# Reading a nanobody interface on a DUF6916 family protein

The surface this nanobody covers is a patch of loops and adjoining strands on a DUF6916 family protein from Gammaproteobacteria. It mixes aromatic rings, prolines and glycines with several charged side chains.

Target sequence: MAELPTHAAFESQLNNTFEVQYDPEKPPEILTLKHISEISSIGGGFAGYGMTFVAPLAEGYLMQKQWPMKNDTLGEFSLFLVPGGPKEDSFEYNATLTFKQS

Starting binder: QVQLVESGGGSVQAGGSLRLSCAASGSPLSNYDLGWFRQAPGKEREGVAALLTRFDYTYYANSVKGRFTVSLDNAKNTVYLQMNSLKPEDTALYYCAAGGGFVRLLKYSEYLDYWGQGTQVTVSA

A model of the two together, with the target as the first chain:
């Protein structure tokens, strides 16, 4: 199954952690889901929503890429993460999901 | 694709200040994330400060936080390390380095592709 978790599944994990394994020989980066938007129509029979993940400020960041991720409840999947930069005491990452409404 | 040359090292008494320069040629430093490192004799090289240029964000090792400041002068294509309130334990060969953005630049310095030869800083009690 190549499908991502549903909006409701991600929403159930608000404030919970997600692992990003950027290097199999190093500890994963730990992200926390801090915001998930409502689903909205974006035209052409498509809908979408956005998520904001945060990590503690550090001496670097995950580059913009499709990253393999793991969450204890949702299992394994991949998300395209866009680094959004530092905000207060954390570094933000954004994911935007688009899907066809059936 | 970028060459880096450090300068500004020297000897200073504890409590003093120095400003290191890292001049770049071949490519604008604004295209890279940047780090300052140091290595004392007989010790592992350690990260001192990082500049995540895309986000205009600086990160400092706990041992230098509040005393050292990184800045970038795009017009001179030069990154600086201002070192204040120097201590004998700051004595080391200081390097600048540049590379593509990635996680934990100071911890995992292998992600930095370009390195200078270093400039010596000696702080006497």
């Amino acid at each position: 199954m190549a499908e991502l978790p549903t909006h409701a599944a991600f929403e159930s994990q608000l404030n919970n952690t997600f692992e990003v394994q950027y290097d199999p020989e190093k500890p994963p980066e730990i992200l926390t889901l801090k915001h998930i938007s409502e689903i909205s129509s974006i035209g052409g029979g498509f809908a979408g929503y956005g998520m904001t993940f945060v990590a503690p400020l550090a001496e670097g960041y995950l580059m913009q890429k499709q990253w393999p991720m793991k969450n204890d409840t949702l299992g394994e999947f991949s998300l395209f993460l866009v680094p959004g930069g530092p905000k207060e005491d954390s570094f933000e990452y954004n994911a935007t999901l688009t899907f066809k409404q059936s | 694709q970028v060459q880096l040359v450090e300068s500004g090292g020297g000897s200073v008494q504890a409590g003093g200040s120095l400003r290191l320069s890292c001049a770049a040629s071949g490519s604008p430093l604004s295209n890279y994330d940047l780090g300052w490192f140091r290595q004392a004799p007989g010790k592992e090289r350690e990260g001192v400060a990082a500049l995540l240029t895309r986000f205009d964000y600086t990160y400092y090792a706990n041992s230098v936080k509040g005393r050292f400041t990184v800045s970038l002068d795009n017009a001179k294509n030069t990154v600086y390390l201002q070192m204040n309130s120097l201590k004998p334990e700051d004595t080391a060969l200081y390097y600048c380095a540049a590379g593509g953005g990635f996680v934990r630049l100071l911890k995992y310095s292998e992600y930095l592709d370009y390195w200078g030869q270093g400039t010596q800083v000696t702080v006497s009690a």

The structures and outcomes here are all computed predictions, and none comes from an assay. Numbering runs sequentially along each chain, without an antibody scheme.

At the start, the binder's CDR2 loop lies against target L57 to Y61 and the strand from P83 to P86. Its CDR3 loop hydrogen-bonds to the backbone of target E59 and Y61 and reaches target Y22, D23, K26 and E29. Every mutation is in the binder. Each mutant is built on, and compared with, the current lead, meaning the best design so far.

## Y59T

The thing to know about Y59T is that it weakens the predicted interaction. In CDR2, binder Y59 rests against target A58 and E59, whereas the shorter threonine reaches only E59. Binder R104 and K107 also lose contacts with target E59, suggesting that the ring helps seat this target loop between both CDRs. The starting design stays.

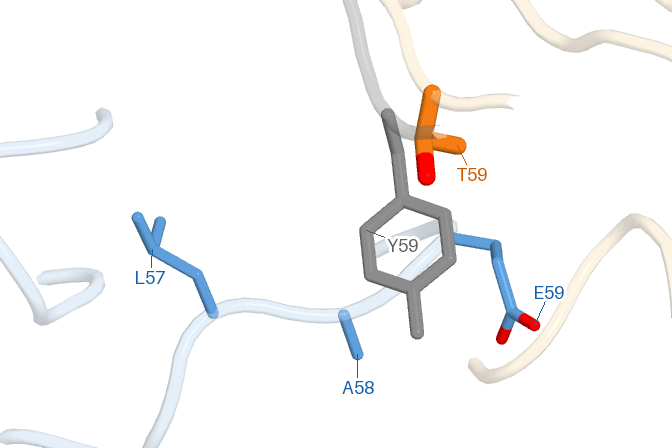
Y59T beside target L57, A58 and E59, with the old side chain gray, the new one orange and the target blue. Here and below, any dashes link polar atoms that lie close in one sampled model; the text goes by what most predictions agree on, which may be fewer bonds.

## R54V+F55G+Y57F

With R54V+F55G+Y57F, the binder's predicted hold loosens greatly, and no reliable pose emerges. Binder R54 only grazes the target, but F55 covers target Y61, P83 to P86 and F91, while Y57 meets target L57 and P86. Losing the F55 ring is a plausible cause, although these CDR2 mutations cannot be separated here.

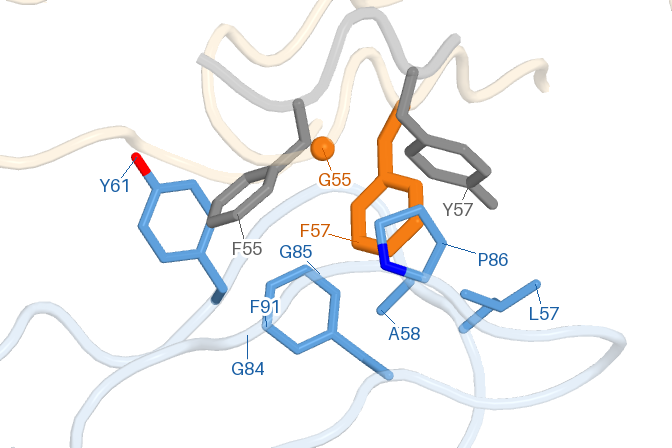
F55G and Y57F laid onto the earlier design's pose, near target L57, Y61, P86 and F91.

## L105I

Introduced into CDR3, L105I is predicted to be about neutral for binding. Both residues make a backbone hydrogen bond with target E59, a bond that needs no particular side chain. Isoleucine adds some packing against that glutamate without clear benefit, so leucine stays.

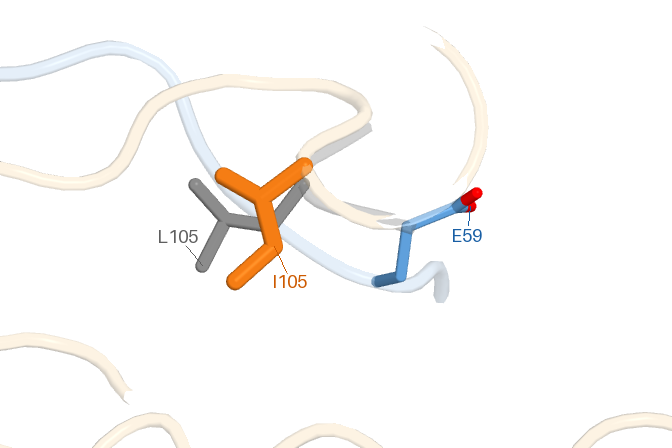
L105I beside target E59.

## Y57F+Y108R

The binder with Y57F+Y108R is predicted to fall far short of the current lead. Binder F57 keeps the tyrosine's contacts with target L57 and P86. In CDR3, Y108 lies against target K26; arginine there gains a salt bridge to target D23 but sets a positive charge beside the lysine. Repulsion may outweigh the gain, and binder L52, F102 and V103 also lose some packing.

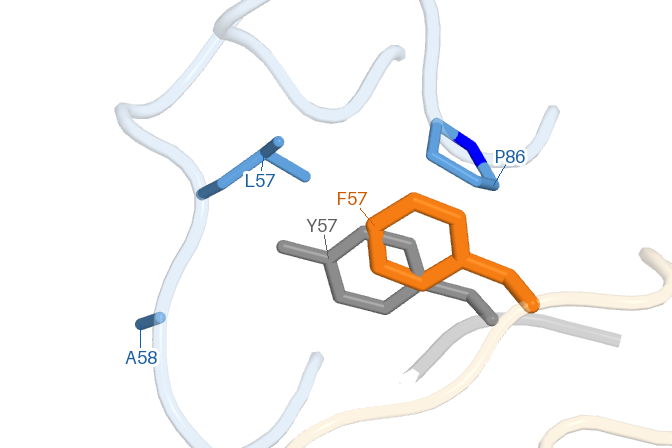
Y57F beside target L57, A58 and P86.

## Y59F+R104G

For Y59F+R104G, the prediction is a setback. Binder F59 retains target A58 and E59 and adds L57. Glycine at CDR3 position 104, however, gives up the arginine's salt bridge to target E29, and binder Y111 slips off target K26. The missing charge pair is the likelier explanation.

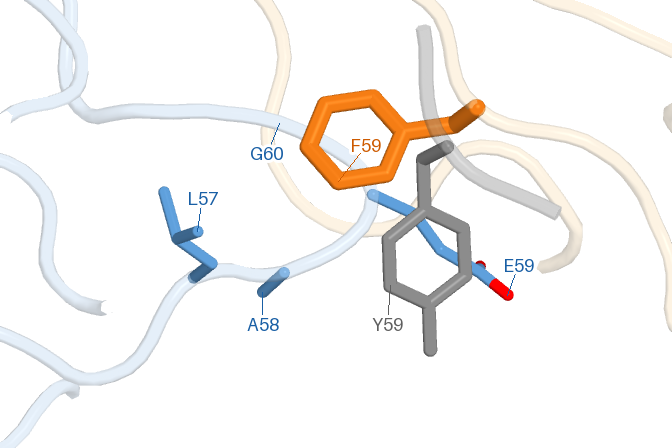
Y59F beside target L57, A58, E59 and G60.

## D33W+L52Y+Y59N

The binder is altered by D33W+L52Y+Y59N, and its predicted grip loosens sharply. In the current lead, CDR1 residue D33 hydrogen-bonds to target Y61, and binder L52 sits against target E59, G60 and Y61. Larger rings might crowd this loop while Y59N removes a supporting one, but the mutant's placement is too uncertain to tell.

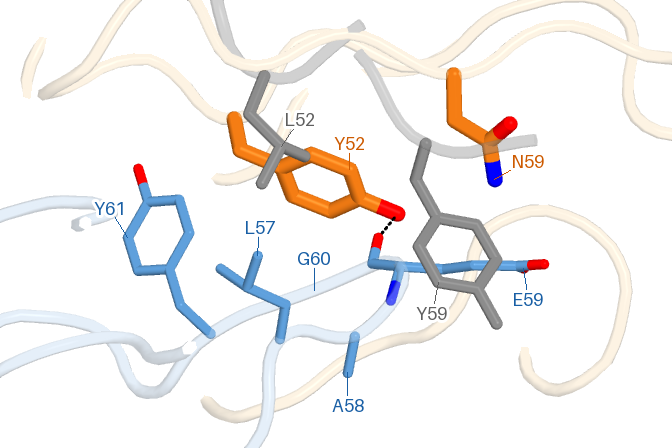
L52Y and Y59N beside the target stretch from L57 to Y61.

## F55E+E110Y

F55E+E110Y is expected to weaken the interaction. The binder adopts a different pose, in which E55 pairs with target K65 and leaves the phenylalanine's patch around target Y61 and P86. In CDR3, Y110 finds no lasting partner to replace the glutamate's salt bridge with target K26. The new charge pair apparently does not repay these losses.

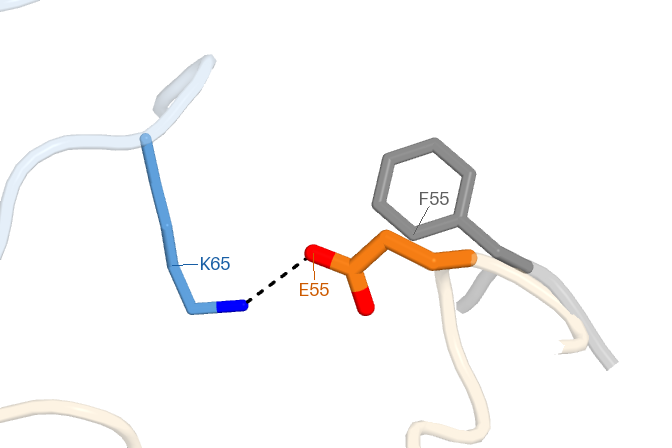
F55E beside target K65, with the old binder laid onto the new pose.

## F102L+Y108F

With F102L+Y108F, the modelled hold becomes much looser. Binder L102 keeps the backbone bond to target Y61 but loses the ring's contact with target Y22. Binder F108, lacking only a hydroxyl, no longer stays against target K26. Binder L52 and V103 shed contacts too, so modest chemical changes may unsettle a wider area.

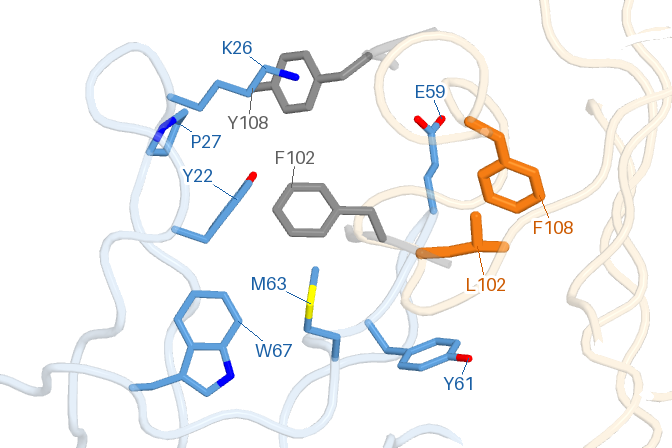
F102L and Y108F with target residues including Y22, K26, Y61 and M63.

## G101P

Introduced into CDR3, G101P is a predicted improvement for binding. Glycine scarcely reaches target Y61 and M63, whereas the proline ring nestles against both, a good nonpolar match for tyrosine and methionine. Proline also restricts the backbone, which may lower the cost of ordering the loop. This mutant becomes the current lead.

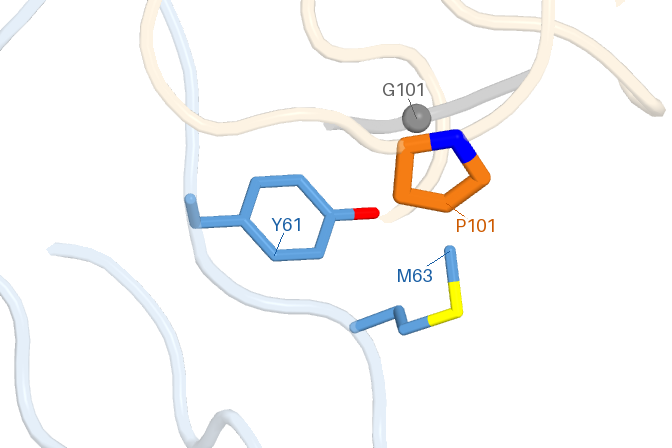
G101P beside target Y61 and M63.

## F55I+L105D

The binder with F55I+L105D is computed to underperform the current lead by a wide margin, and its position is unresolved. Isoleucine replaces the flat ring lying over target P83 to P86, while aspartate introduces negative charge where the binder's backbone meets target E59. Either could be costly.

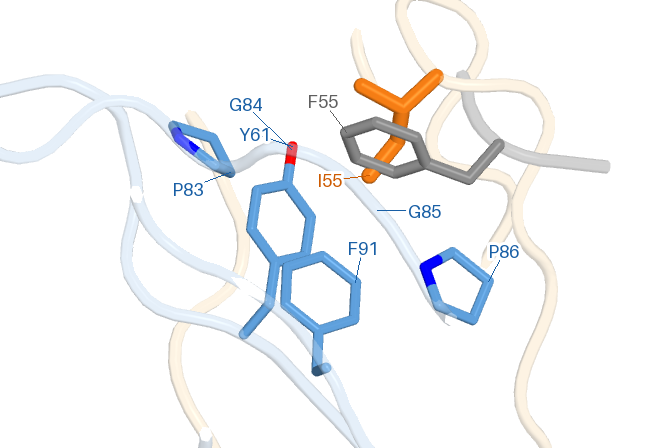
F55I with target Y61, P83 to P86 and F91.

## F55E

For F55E alone, the prediction is a large setback, with no dependable pose. This mutant isolates binder position 55. Target G84 and G85 have no side chains, so a ring can lie close to the strand, flanked by prolines and aromatics. A charged, flexible glutamate probably suits that surface poorly.

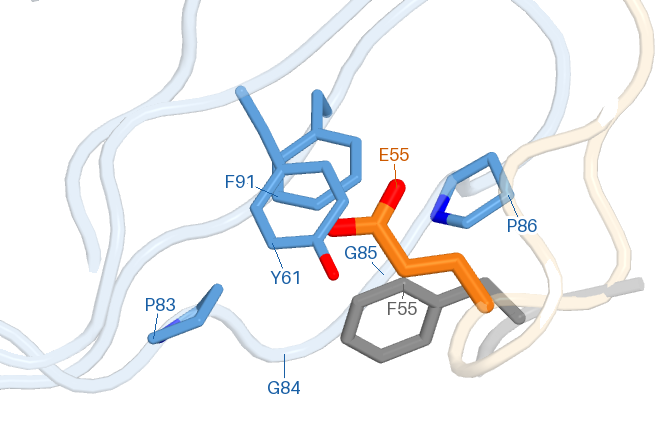
F55E laid onto the earlier design's pose, near target Y61, P83 to P86 and F91.

## L52F+F102N+R104D

Altering the binder by L52F+F102N+R104D greatly loosens its predicted grip. Binder F52 adds target E59 to its contacts with G60 and Y61, but binder N102 loses target Y22. R104D trades the salt bridge with target E29 for a like charge near target E59. Reversing a charge beside these glutamates probably contributes, as may the missing ring.

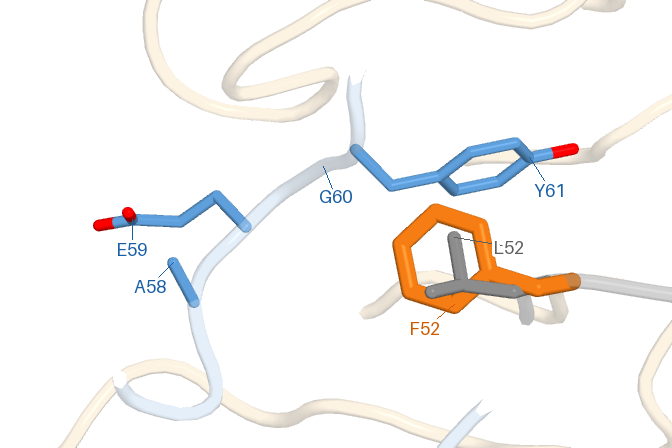
L52F beside target A58, E59, G60 and Y61.

## F55L+Y108L

The point about F55L+Y108L is that it severely weakens the predicted interaction. Leucines replace the binder rings that meet the target's P83 to P86 strand and K26. There is no trustworthy pose to inspect, but the result suggests that being hydrophobic is insufficient at one or both positions.

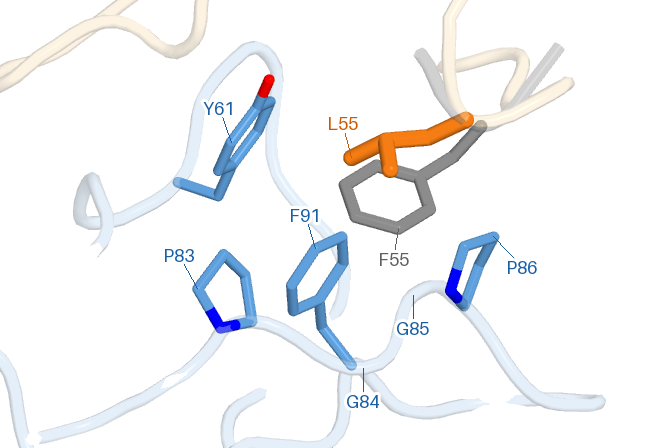
F55L with target Y61, P83 to P86 and F91.

## F102Y

With F102Y, the predicted hold is essentially unchanged. Tyrosine preserves both the ring contact with target Y22 and the backbone bond to target Y61. Its hydroxyl gains no partner here, and the current lead keeps phenylalanine.

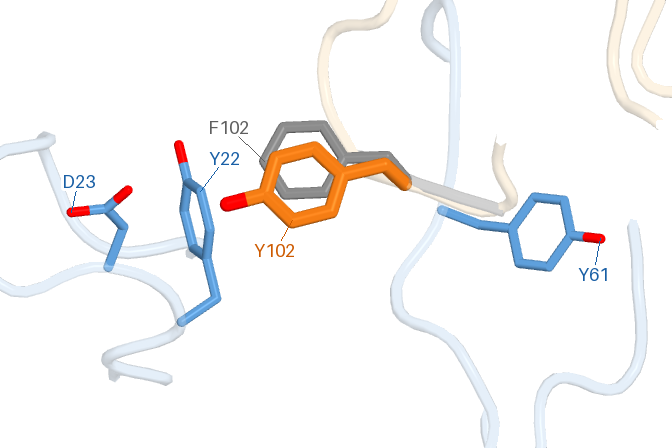
F102Y beside target Y22, D23 and Y61.

## F102Y+V103P

Introduced together, F102Y+V103P improve predicted binding. Binder P103 keeps valine's packing with target Y22, E29, Y61 and L62, although the backbone bonds to target G60 and Y61 disappear; proline has no amide hydrogen to donate. The ring at binder position 102 moves from target Y22 to M63, and binder Y111 now meets Y22.

Since F102Y alone is about neutral, V103P appears to make the difference, by itself or with the tyrosine, perhaps by stiffening CDR3. Both enter the current lead.

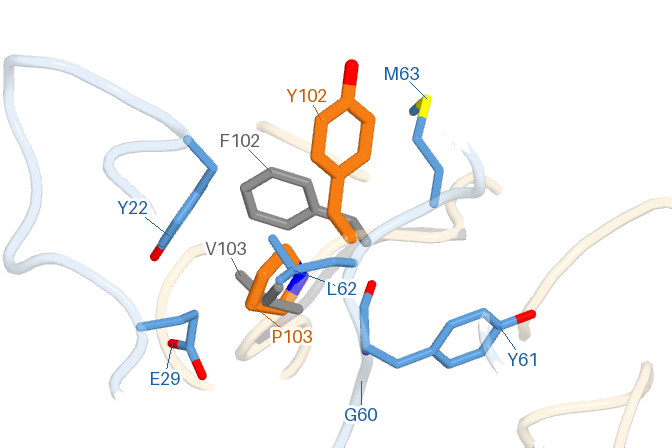
V103P and F102Y with target Y22, E29 and G60 to M63.

## L106R

The binder with L106R trails far behind the current lead in predicted binding. In CDR3, leucine lies against target E59, so arginine might seem a natural partner. Instead it meets target G60, and the pose shifts. New contacts, including a salt bridge from binder K107 to target E29, apparently cannot offset binder P101 leaving target Y61 and M63 and binder L52 leaving target G60.

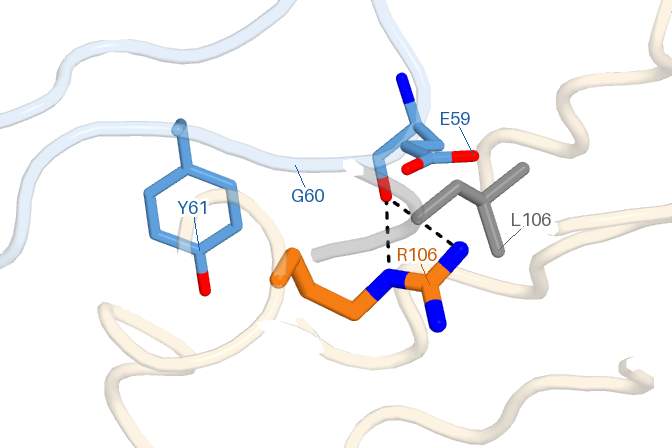
L106R near target E59, G60 and Y61, with the old binder laid onto the new pose.

## D33Y+Y59G+R104K

For D33Y+Y59G+R104K, the computed result is a major setback. Binder D33 only brushes target Y61 in the current lead, while Y33 contacts target E59 and G60 and hydrogen-bonds to the E59 backbone. Binder K104 retains the salt bridge to target E29 but loses packing against E59. Y59G strips the ring from target A58 and E59, a plausible cause given Y59T, though it is not isolated here.

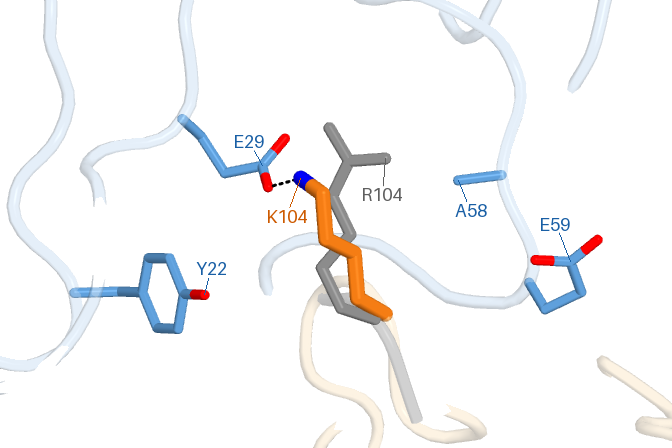
R104K with target Y22, E29, A58 and E59.

## G100Q+L105M+Y111S

The binder is altered by G100Q+L105M+Y111S, all in CDR3, and its predicted grip tightens. Binder Q100 just brushes target M63, where glycine has no lasting contact. Binder M105 keeps the backbone bond to target E59 and adds packing there. Binder S111 gives up target Y22 and D23, and binder Y102 takes over both, leaving target M63. Binder R104 also loses its packing against target E59.

The small serine may make room for Y102, but no single mutation can be credited. All three join the current lead.

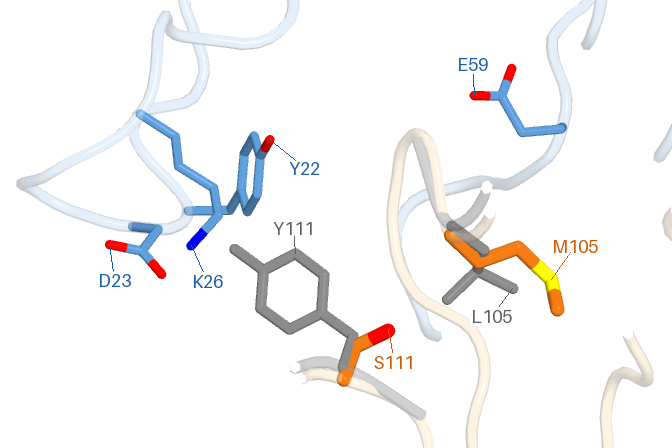
L105M and Y111S with target Y22, D23, K26 and E59.

## Y59W+Y108R

Y59W+Y108R is predicted to weaken the interaction considerably. Binder W59 keeps the tyrosine's contacts with target A58 and E59, but R108 replaces packing against target K26 with a nearby like charge. The pose shifts, drawing binder P101 off target Y61 and M63. As in Y57F+Y108R, repulsion is a reasonable suspect, and the current lead stays.

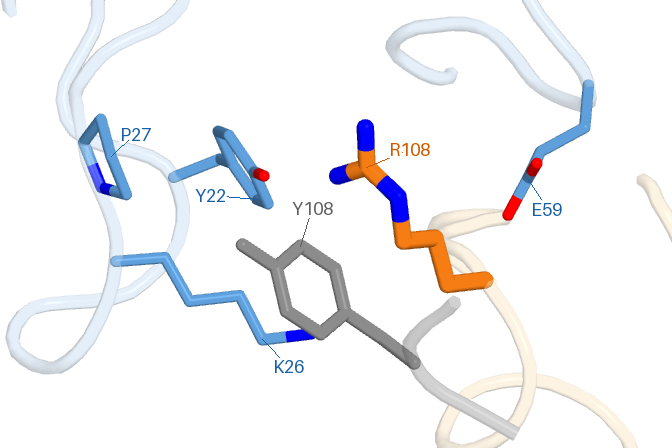
Y108R with target Y22, K26, P27 and E59.

## What this target wants from a binder

The best design overall carries G100Q+G101P+F102Y+V103P+L105M+Y111S. It is predicted to bind far better than the starting design, with a confidently modelled interface.

Final binder: QVQLVESGGGSVQAGGSLRLSCAASGSPLSNYDLGWFRQAPGKEREGVAALLTRFDYTYYANSVKGRFTVSLDNAKNTVYLQMNSLKPEDTALYYCAAGQPYPRMLKYSESLDYWGQGTQVTVSA

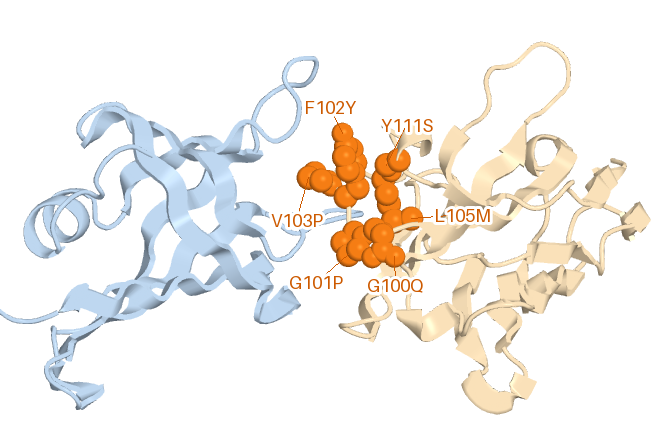
The whole final complex, with the target pale blue, the binder pale orange and side chains that differ from the start as orange spheres.

In CDR2, the predictions favor aromatic coverage: F55 over target Y61, P83 to P86 and F91, Y57 against target L57 and P86, and Y59 against target A58 and E59. Binder L52 fills in beside target G60 and Y61. Single mutants support keeping F55 and Y59, while the evidence for L52 and Y57 comes only from combinations.

In CDR3, they favor prolines at 101 and 103 around target Y61, flanking a tyrosine at 102 that reaches target Y22, D23 and K26. Backbone bonds from binder 102 and 105 tie the loop to target Y61 and E59, with nonpolar M105 and L106 lying against E59. Binder R104 pairs with target E29, and binder Y108 and E110 meet target K26 through packing and a salt bridge.

The predictions argue against removing the rings at binder 55 and 59 or putting arginine at 106. Less directly, they disfavor nonaromatic residues at 102, acidic residues at 104 and 105, and arginine at 108. On this surface, they favor close packing around target Y61 over new salt bridges that come at its expense.